# Designing a minibinder against the methyltransferase RsmD

The target is 16S rRNA (guanine(966)-N(2))-methyltransferase RsmD from Pseudomonadota.

Target sequence: MRIVGGALGGRPLVAPKGRETRPTTDRTRESLFNILTHRADLSLEGARILDLFAGSGALGFEAISRGGAFCLFVDIAAGARGAIRENQMALGLAGRTRLHRRSATALGPKPSGMGPPFDLAFLDPPYGEGFVAPALDALRSGQWMATGALVVAEMAQTDETPQVTGYALDDERRFGDTKIVFLIVEEGL

Starting binder: MIFYPEELNDDADRAFDRLRDRMMAMMARGELKDDDEATRWFRREFRRAIRREARRRGIELDD

This is the structural model for those sequences.
Amino acid sequence: MRIVGGALGGRPLVAPKGRETRPTTDRTRESLFNILTHRADLSLEGARILDLFAGSGALGFEAISRGGAFCLFVDIAAGARGAIRENQMALGLAGRTRLHRRSATALGPKPSGMGPPFDLAFLDPPYGEGFVAPALDALRSGQWMATGALVVAEMAQTDETPQVTGYALDDERRFGDTKIVFLIVEEGL
Amino acid sequence: MIFYPEELNDDADRAFDRLRDRMMAMMARGELKDDDEATRWFRREFRRAIRREARRRGIELDD
């Protein structure tokens, strides 16, 4: 797999060991970022990105390549963290990225040292585990996202679209067997 | 590329964070000339840190 576009376009990405490639392909990622770059309500340039269930970090690294300022990767799996660290080093991004070993469904409050709230979050959990709604709740309760921020949740087409307090459904797109849901973070408590 | 067993993942997390903070401070002081030098420094220091921790634990690493 590789970064598709932006300043790092064409650079290879290491995948986590012992896992086959997820349905999110280079082409699906290209299509997603075409949608993101054409949104009037999001600027990738200077964006602070949160990549939950990050895996190889492909979504977060793509966002950085397209002008993002900072990405926090979150994954509890040792294979994913090893792959993300290797990709961070190979791409020269140790200073513009962080990696946390946390459950995306139990993030806790955003640490004060993590800087401002995030502008864009990706949620790409294992399908059929019901992790999307708890992760959305964790983001809200920990105050991780700015008001008006975009959350991009990937799930199986057959998975129920979550209705979670604090988020407005903005759009929903189908990519084969994958459903991508676009949520806007609402103000306040 | 640095391969190491799962037992060293927590050590790797700590070393990476520690070395990132050092690298950023060195760049701010002008002790690393550009991004390429900083990347080479970081990869070298991370490998050294992991090898040191492996030796401390009696773990053999691939080259």
């Amino acid at each position: 797999m590789r970064i598709v576009g932006g300043a790092l376009g064409g650079r290879p990405l290491v995948a986590p060991k012992g896992r086959e490639t997820r349905p999110t392909t280079d082409r699906t990622r290209e299509s997603l970022f075409n949608i993101l770059t054409h949104r009037a309500d999001l600027s990738l340039e200077g964006a602070r990105i949160l990549d939950l269930f990050a895996g190889s970090g492909a979504l977060g690294f793509e966002a950085i390549s397209r002008g993002g300022a900072f990405c926090l990767f979150v994954d509890i799996a040792a294979g994913a963290r090893g792959a993300i660290r290797e990709n961070q080093m190979a791409l020269g991004l140790a200073g513009r990225t962080r990696l946390h070993r946390r459950s995306a469904t139990a993030l806790g409050p955003k640490p004060s040292g993590m800087g401002p709230p995030f502008d864009l979050a990706f949620l790409d959990p294992p399908y059929g585990e019901g992790f999307v709604a708890p992760a959305l709740d964790a983001l809200r309760s920990g105050q991780w996202m700015a008001t008006g921020a975009l959350v991009v949740a990937e799930m199986a087409q057959t998975d129920e679209t979550p209705q979670v307090t604090g988020y407005a459904l903005d759009d929903e797109r189908r990519f084969g067997d994958t459903k991508i849901v676009f949520l806007i973070v609402e103000e306040g408590l | 590329m640095i391969f190491y067993p799962e037992e060293l993942n927590d050590d790797a997390d700590r070393a990476f964070d520690r070395l990132r903070d050092r690298m950023m401070a060195m760049m701010a002081r002008g002790e690393l000339k550009d991004d390429d030098e900083a990347t080479r420094w970081f990869r070298r220091e991370f490998r050294r840190a992991i090898r040191r921790e492996a030796r401390r634990r009696g773990i053999e690493l691939d080259d």

All structures and binding effects described here are computed predictions, not experimental observations.

## The first helix and its neighbours

Step 1 changes the binder's Ala12 to Asp, and computed binding goes down. Ala12, in the first helix, packs against the target's Arg85, whereas Asp makes no lasting contact despite its complementary charge. Binder Tyr4 and Asn9 also lose their hydrogen bonds to Arg85, which seems to outweigh new bonds from binder Arg20 to the target backbone. The starting design remains the current lead.

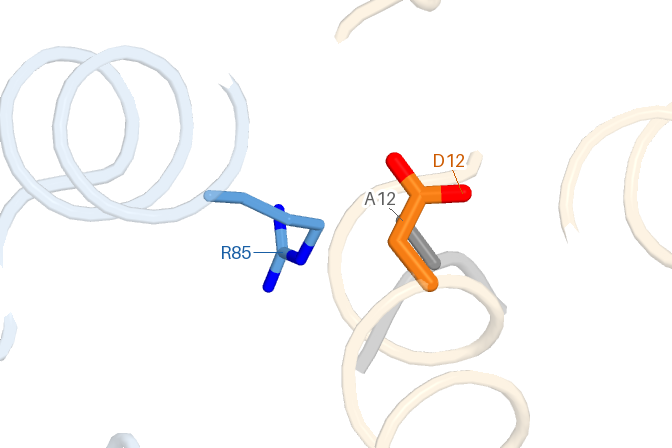
Ala12 to Asp beside target Arg85, with the old side chain in gray, the new one in orange and target residues in blue. The close-ups each come from a single predicted structure, whose polar contacts are dashed; the text follows the consensus of the predictions, so the two can differ.

Step 2 combines Asp10 to Arg, Phe16 to Lys, Asp21 to Glu and Arg43 to Glu. Computed binding goes down sharply, with no reliable pose. In the current lead, Asp10 forms a salt bridge with target Arg101, Phe16 rests on Arg85, Gln88, Met89 and Ala94, Asp21 grazes Arg98, and Arg43 lies against Met89. Positive charges at 10 and 16 may be repelled by the target's arginines, though no edit can be blamed alone. All are dropped.

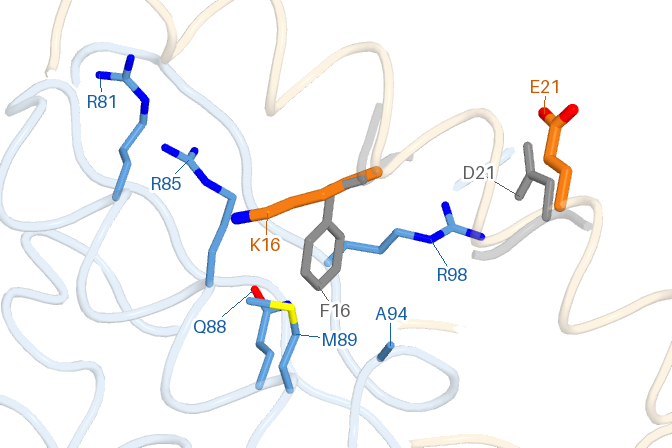
Phe16 to Lys and Asp21 to Glu, overlaid on the earlier design's pose, near target Arg85, Met89 and Arg98.

## The surface from target Arg85 to Arg98

Step 3 takes Phe46 to Leu in the binder's second helix. Computed binding goes down steeply, and the edit is discarded. Phe46 packs on target Met89, while the Leu variant cannot be placed with confidence. Leu is also hydrophobic, so the missing feature is probably the reach or flat face of an aromatic ring.

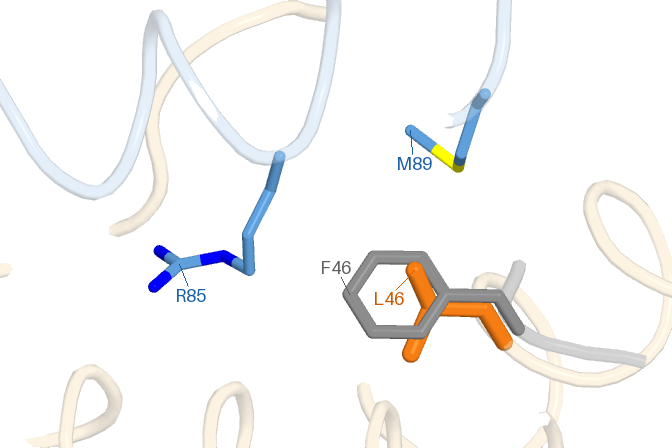
Phe46 to Leu, with target Arg85 and Met89.

With step 4, Arg20 to Tyr, computed binding goes up. This first-helix arginine packs on target Ala94 and Arg98, placing like charges close together. Tyr keeps the Arg98 packing without the repulsion, a likely source of the gain. Binder Asp13 and Asp21 gain salt bridges to target Arg101 and Arg98 respectively, although some contacts with Arg85 and Met89 lapse. This variant becomes the current lead.

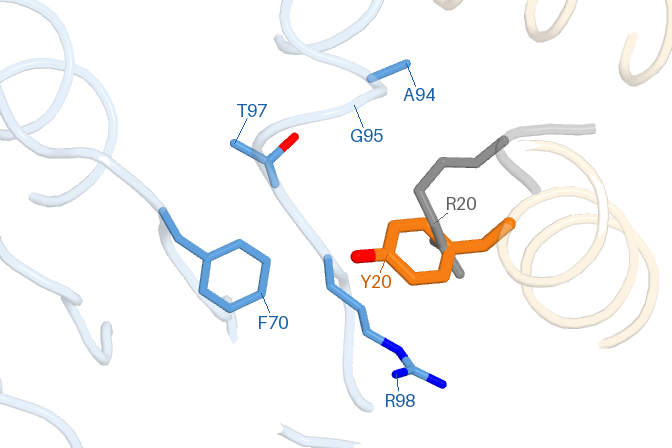
Arg20 to Tyr, near target Ala94, Thr97 and Arg98.

Step 5 pairs Thr39 to Ser with Asp63 to Glu, and computed binding goes down. Thr39, in the second helix, hydrogen-bonds to the backbone of the target loop at Gly92, Leu93 and Ala94. Ser keeps those bonds but, lacking a methyl group, loses packing on Met89 and Ala94. The binder's terminal residue 63 has no stable contact in either form, so the lost packing is the likelier cause. Neither edit is kept.

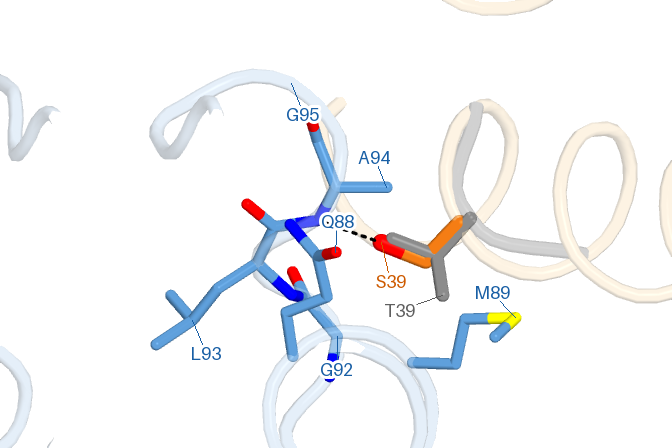
Thr39 to Ser, with target Met89 and the Gly92 to Gly95 loop.

In step 6, Phe46 to Tyr, computed binding goes up, giving a new current lead. Both rings pack on target Arg85 and Met89, which supports the idea that this position suits an aromatic side chain. Binder Phe3 gains packing on target Lys17, Gly82 and Ala83, while binder Tyr4 loses its hydrogen bond to Arg85. The contacts at 46 itself do not explain the improvement.

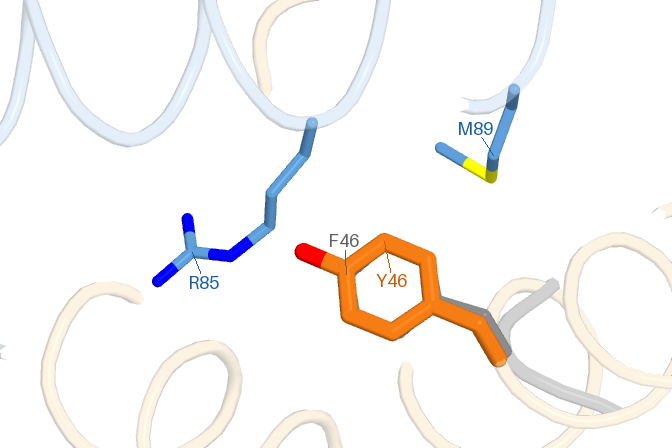
Phe46 to Tyr, against target Arg85 and Met89.

Step 7 brings together Ile2 to Leu, Asp21 to Gln, Thr39 to Met and Arg43 to Tyr. Computed binding goes down a long way, leaving no dependable pose, and the set is dropped. In the current lead, Ile2 only brushes target Glu86, Asp21 pairs with Arg98, and Arg43 packs on Met89. Met at 39 adds bulk and removes the hydroxyl suited to the target loop's backbone, a plausible cause that this combination cannot isolate.

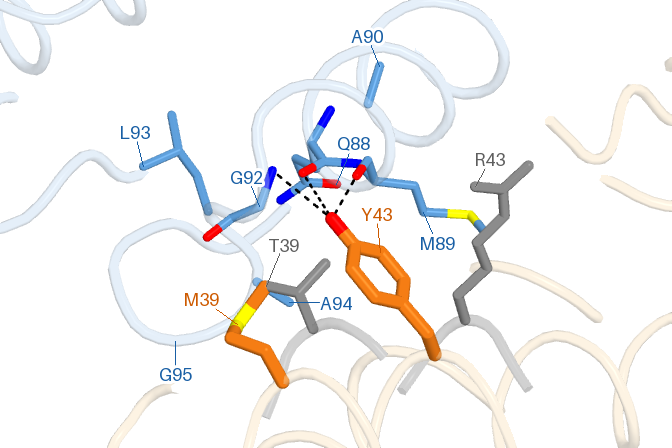
Thr39 to Met and Arg43 to Tyr, near target Met89, Gly92 and Ala94.

Step 8 makes the edits Phe3 to His, Asn9 to Asp, Phe16 to Trp and Phe42 to Leu, and computed binding holds about level. In the binder's N-terminal loop, His3 trades packing for a hydrogen bond to target Lys17. Asp9 adds salt bridges to Arg81 and Arg101. Trp16 still covers Arg85 and Gln88, touching Met89 instead of Leu99, while Leu42 leaves Met89 and hardly reaches Ala94. Binder Asp35 also loses its salt bridge to target Arg96. Gains and losses may cancel, and the current lead stands.

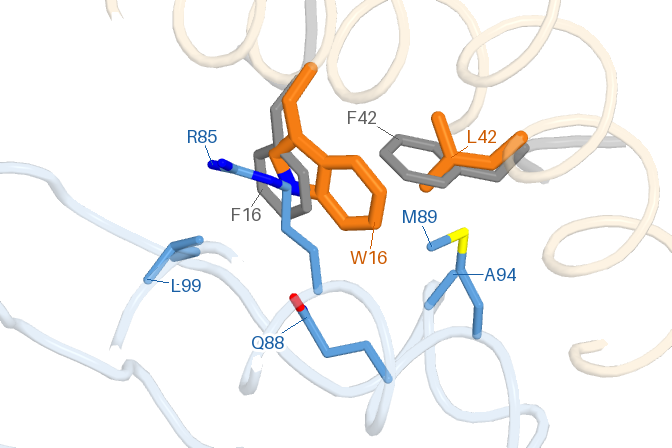
Phe16 to Trp and Phe42 to Leu, with target Arg85, Gln88, Met89 and Ala94.

## The second helix and the target's Gly92 to Arg96 loop

Step 9 joins Asp35 to Glu with Arg47 to Tyr. Computed binding goes down, so both are set aside. Glu35 retains the packing and salt bridge that Asp makes with target Arg96. Tyr47 adds a hydrogen bond to target Glu86, where Arg had no consistent contact. These contacts do not account for the decline, and the two edits cannot be separated here.

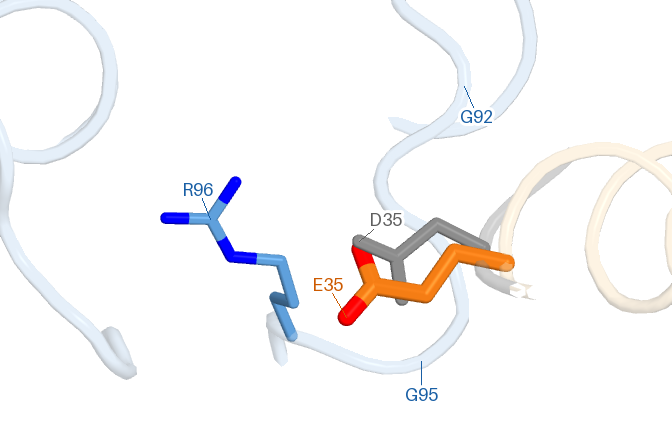
Asp35 to Glu, beside target Gly95 and Arg96.

Step 10 tries Asp35 to Leu, and computed binding goes down heavily. Leu packs on target Gly95 and Arg96 but cannot form the salt bridge. Binder Thr39 also loses its Met89 packing and its bonds to the backbone of Leu93 and Ala94. Since the salt bridge lapses in step 8 with no net cost, the disturbed hold on the loop may matter more. Asp35 stays.

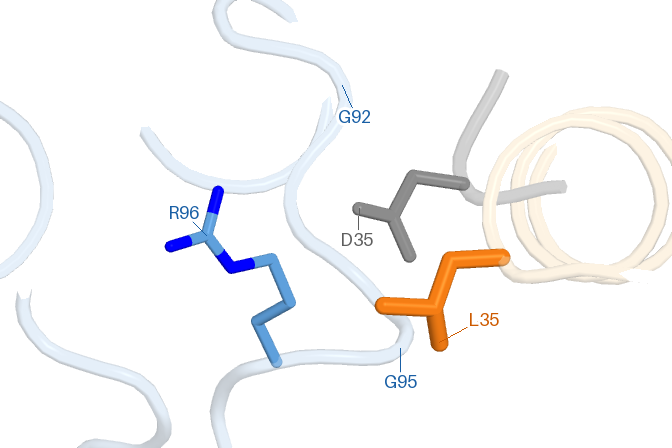
Asp35 to Leu, with target Gly92, Gly95 and Arg96.

When step 11 tests Thr39 to Ser alone, computed binding goes down. As in step 5, the hydrogen bonds to the target loop survive while packing on Met89 and Ala94 disappears. The methyl group appears to contribute in this setting, and the current lead keeps Thr.

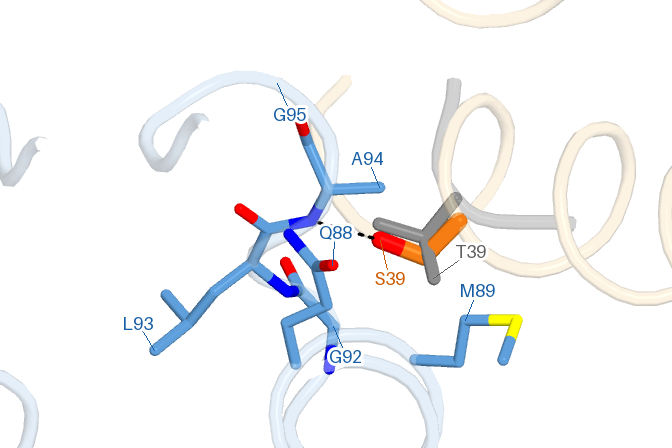
Thr39 to Ser, near target Met89, Leu93 and Ala94.

## The target's arginine cluster

Step 12 changes Asp13 to Glu. Computed binding goes down drastically, and the edit is rejected. From the first helix, Asp13 forms salt bridges with target Arg81, Arg85 and Arg101, whereas the Glu variant has no credible pose. The charge is unchanged, which suggests that the extra methylene puts the carboxylate out of register with the cluster.

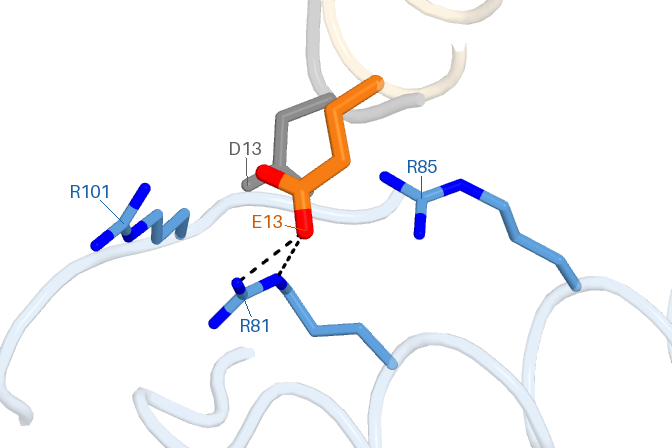
Asp13 to Glu, among target Arg81, Arg85 and Arg101.

Step 13 applies Met1 to Val, Asn9 to Lys, Asp13 to Val and Met27 to Leu. Again computed binding goes down sharply, without a trustworthy pose, and nothing is kept. In the current lead, Met1 packs on target Val14 and Glu86, Asn9 rests on Ala78, and Met27 skims Gly95. Val13 removes the acid from the arginine cluster while Lys9 brings positive charge near it. Either could be harmful, but their shares are unknown.

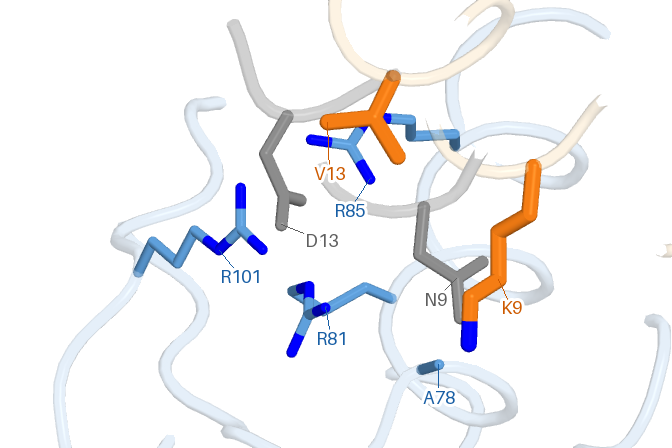
Asp13 to Val and Asn9 to Lys, with target Ala78, Arg81, Arg85 and Arg101.

## The rim and the Met89 patch

After step 14, Asp17 to Asn, computed binding is essentially unchanged. Both side chains sit on the first helix and only just touch target Leu99, so this charge seems to matter little. A salt bridge appears between binder Arg47 and target Glu86 with no evident benefit, and Asp17 is retained.

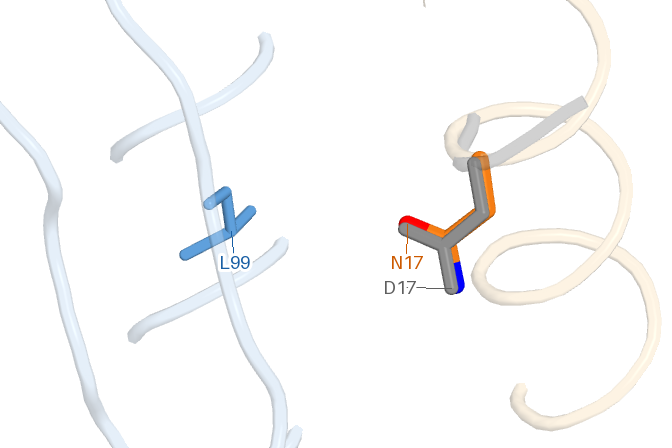
Asp17 to Asn, next to target Leu99.

Step 15 couples Met23 to Thr with Tyr46 to Leu. Computed binding goes down by a wide margin, no convincing pose emerges, and both are dropped. Met23 packs on target Ala94 and Gly95, and the shorter Thr may not reach them. Losing the ring over target Arg85 and Met89 could be enough on its own, given step 3.

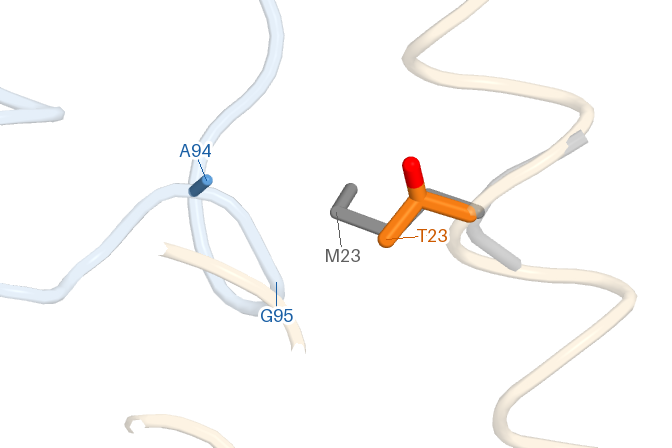
Met23 to Thr, laid onto the earlier design's pose, with target Ala94 and Gly95.

Step 16 combines Met1 to Pro, Asp21 to Gly, Thr39 to Ser and Phe42 to Leu. Computed binding goes up, and all four enter the current lead. Pro1 gives up packing on target Val14 and Glu86, and Gly21 gives up the Arg98 salt bridge. Leu42 keeps Met89 but not Ala94. Ser39 bonds to the backbone of Leu93 and Ala94 and, unlike in steps 5 and 11, also packs on Met89.

Elsewhere, binder Phe3 reaches target Val14, Phe16 regains Met89, and Tyr20 bonds to the Thr97 backbone, while the Asp35 salt bridge lapses. The smaller side chains may let the binder settle differently, but no single edit can take the credit.

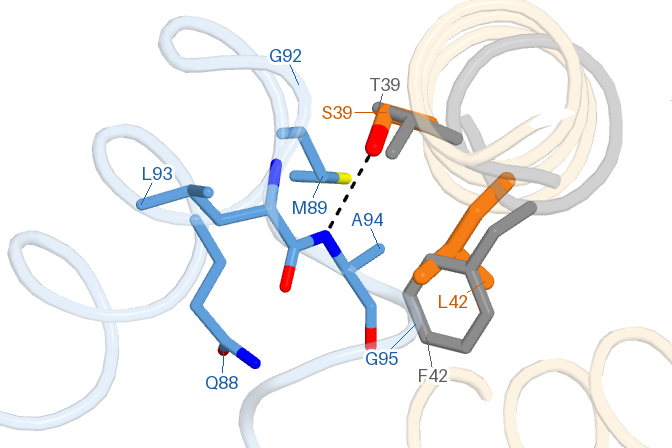
Thr39 to Ser and Phe42 to Leu, with target Met89, Gly92, Leu93 and Ala94.

Step 17 pairs Arg47 to Tyr with Ile50 to Met in the second helix, and computed binding goes up. Both are carried forward. Tyr47 replaces a salt bridge to target Glu86 with a hydrogen bond and adds packing on Met89, which it lacks in step 9. Binder Ile2 and Phe3 gain packing on target Gly82 and Gly79 respectively. Residue 50 makes no persistent contact either way, so Tyr47 is the more obvious contributor, though it is never tested alone.

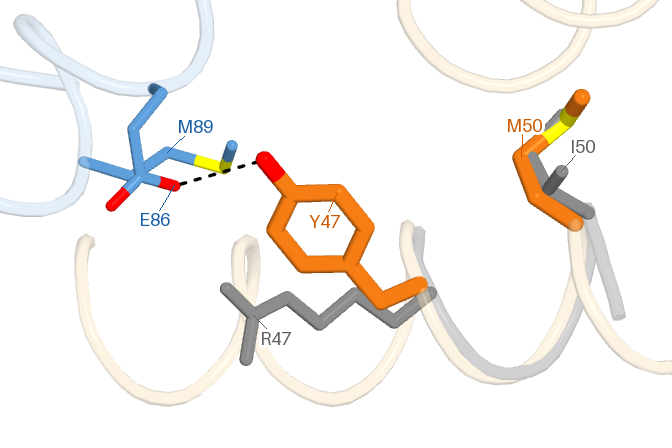
Arg47 to Tyr and Ile50 to Met, near target Glu86 and Met89.

## What the target wants from a binder

The step 17 design is the best overall, with a confidently modelled interface and computed binding far above that of the start.

Final binder: PIFYPEELNDDADRAFDRLYGRMMAMMARGELKDDDEASRWLRREYYRAMRREARRRGIELDD

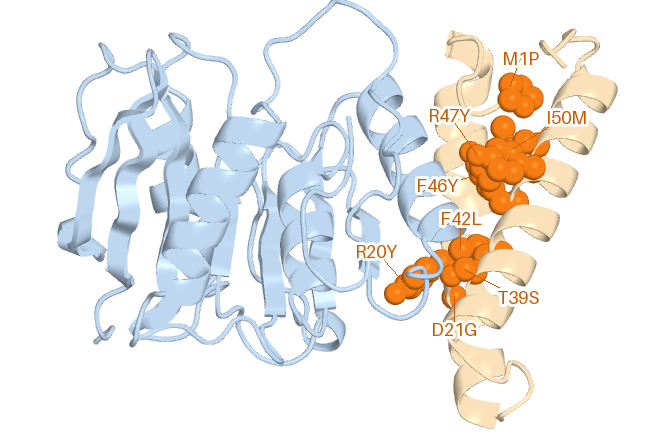
The whole final complex, with the target in pale blue, the binder in pale orange and side chains that differ from the start as orange spheres.

The predictions favor short acids facing the target's arginine cluster, above all binder Asp13, with Asp10 alongside. Next to target Arg98, they prefer a neutral Tyr20 to a like charge.

Target Met89 is the centre of the modelled packing, surrounded by binder Phe16, Ser39, Leu42, Arg43, Tyr46 and Tyr47. Position 46 calls for an aromatic ring, preferably Tyr, which in the final model also hydrogen-bonds to target Arg85. Binder Ile2 and Phe3 add hydrophobic cover around target Val14 and Gly82.

At the target's Gly92 to Arg96 loop, the models favor Asp at binder position 35 and a small hydroxyl side chain at 39 that also reaches Met89. Ser there fares well only in company with other edits.

The predictions argue against lengthening Asp13, placing Leu at 35 or 46, and putting Asp at 12. Less directly, they also discourage positive charge near the arginine cluster.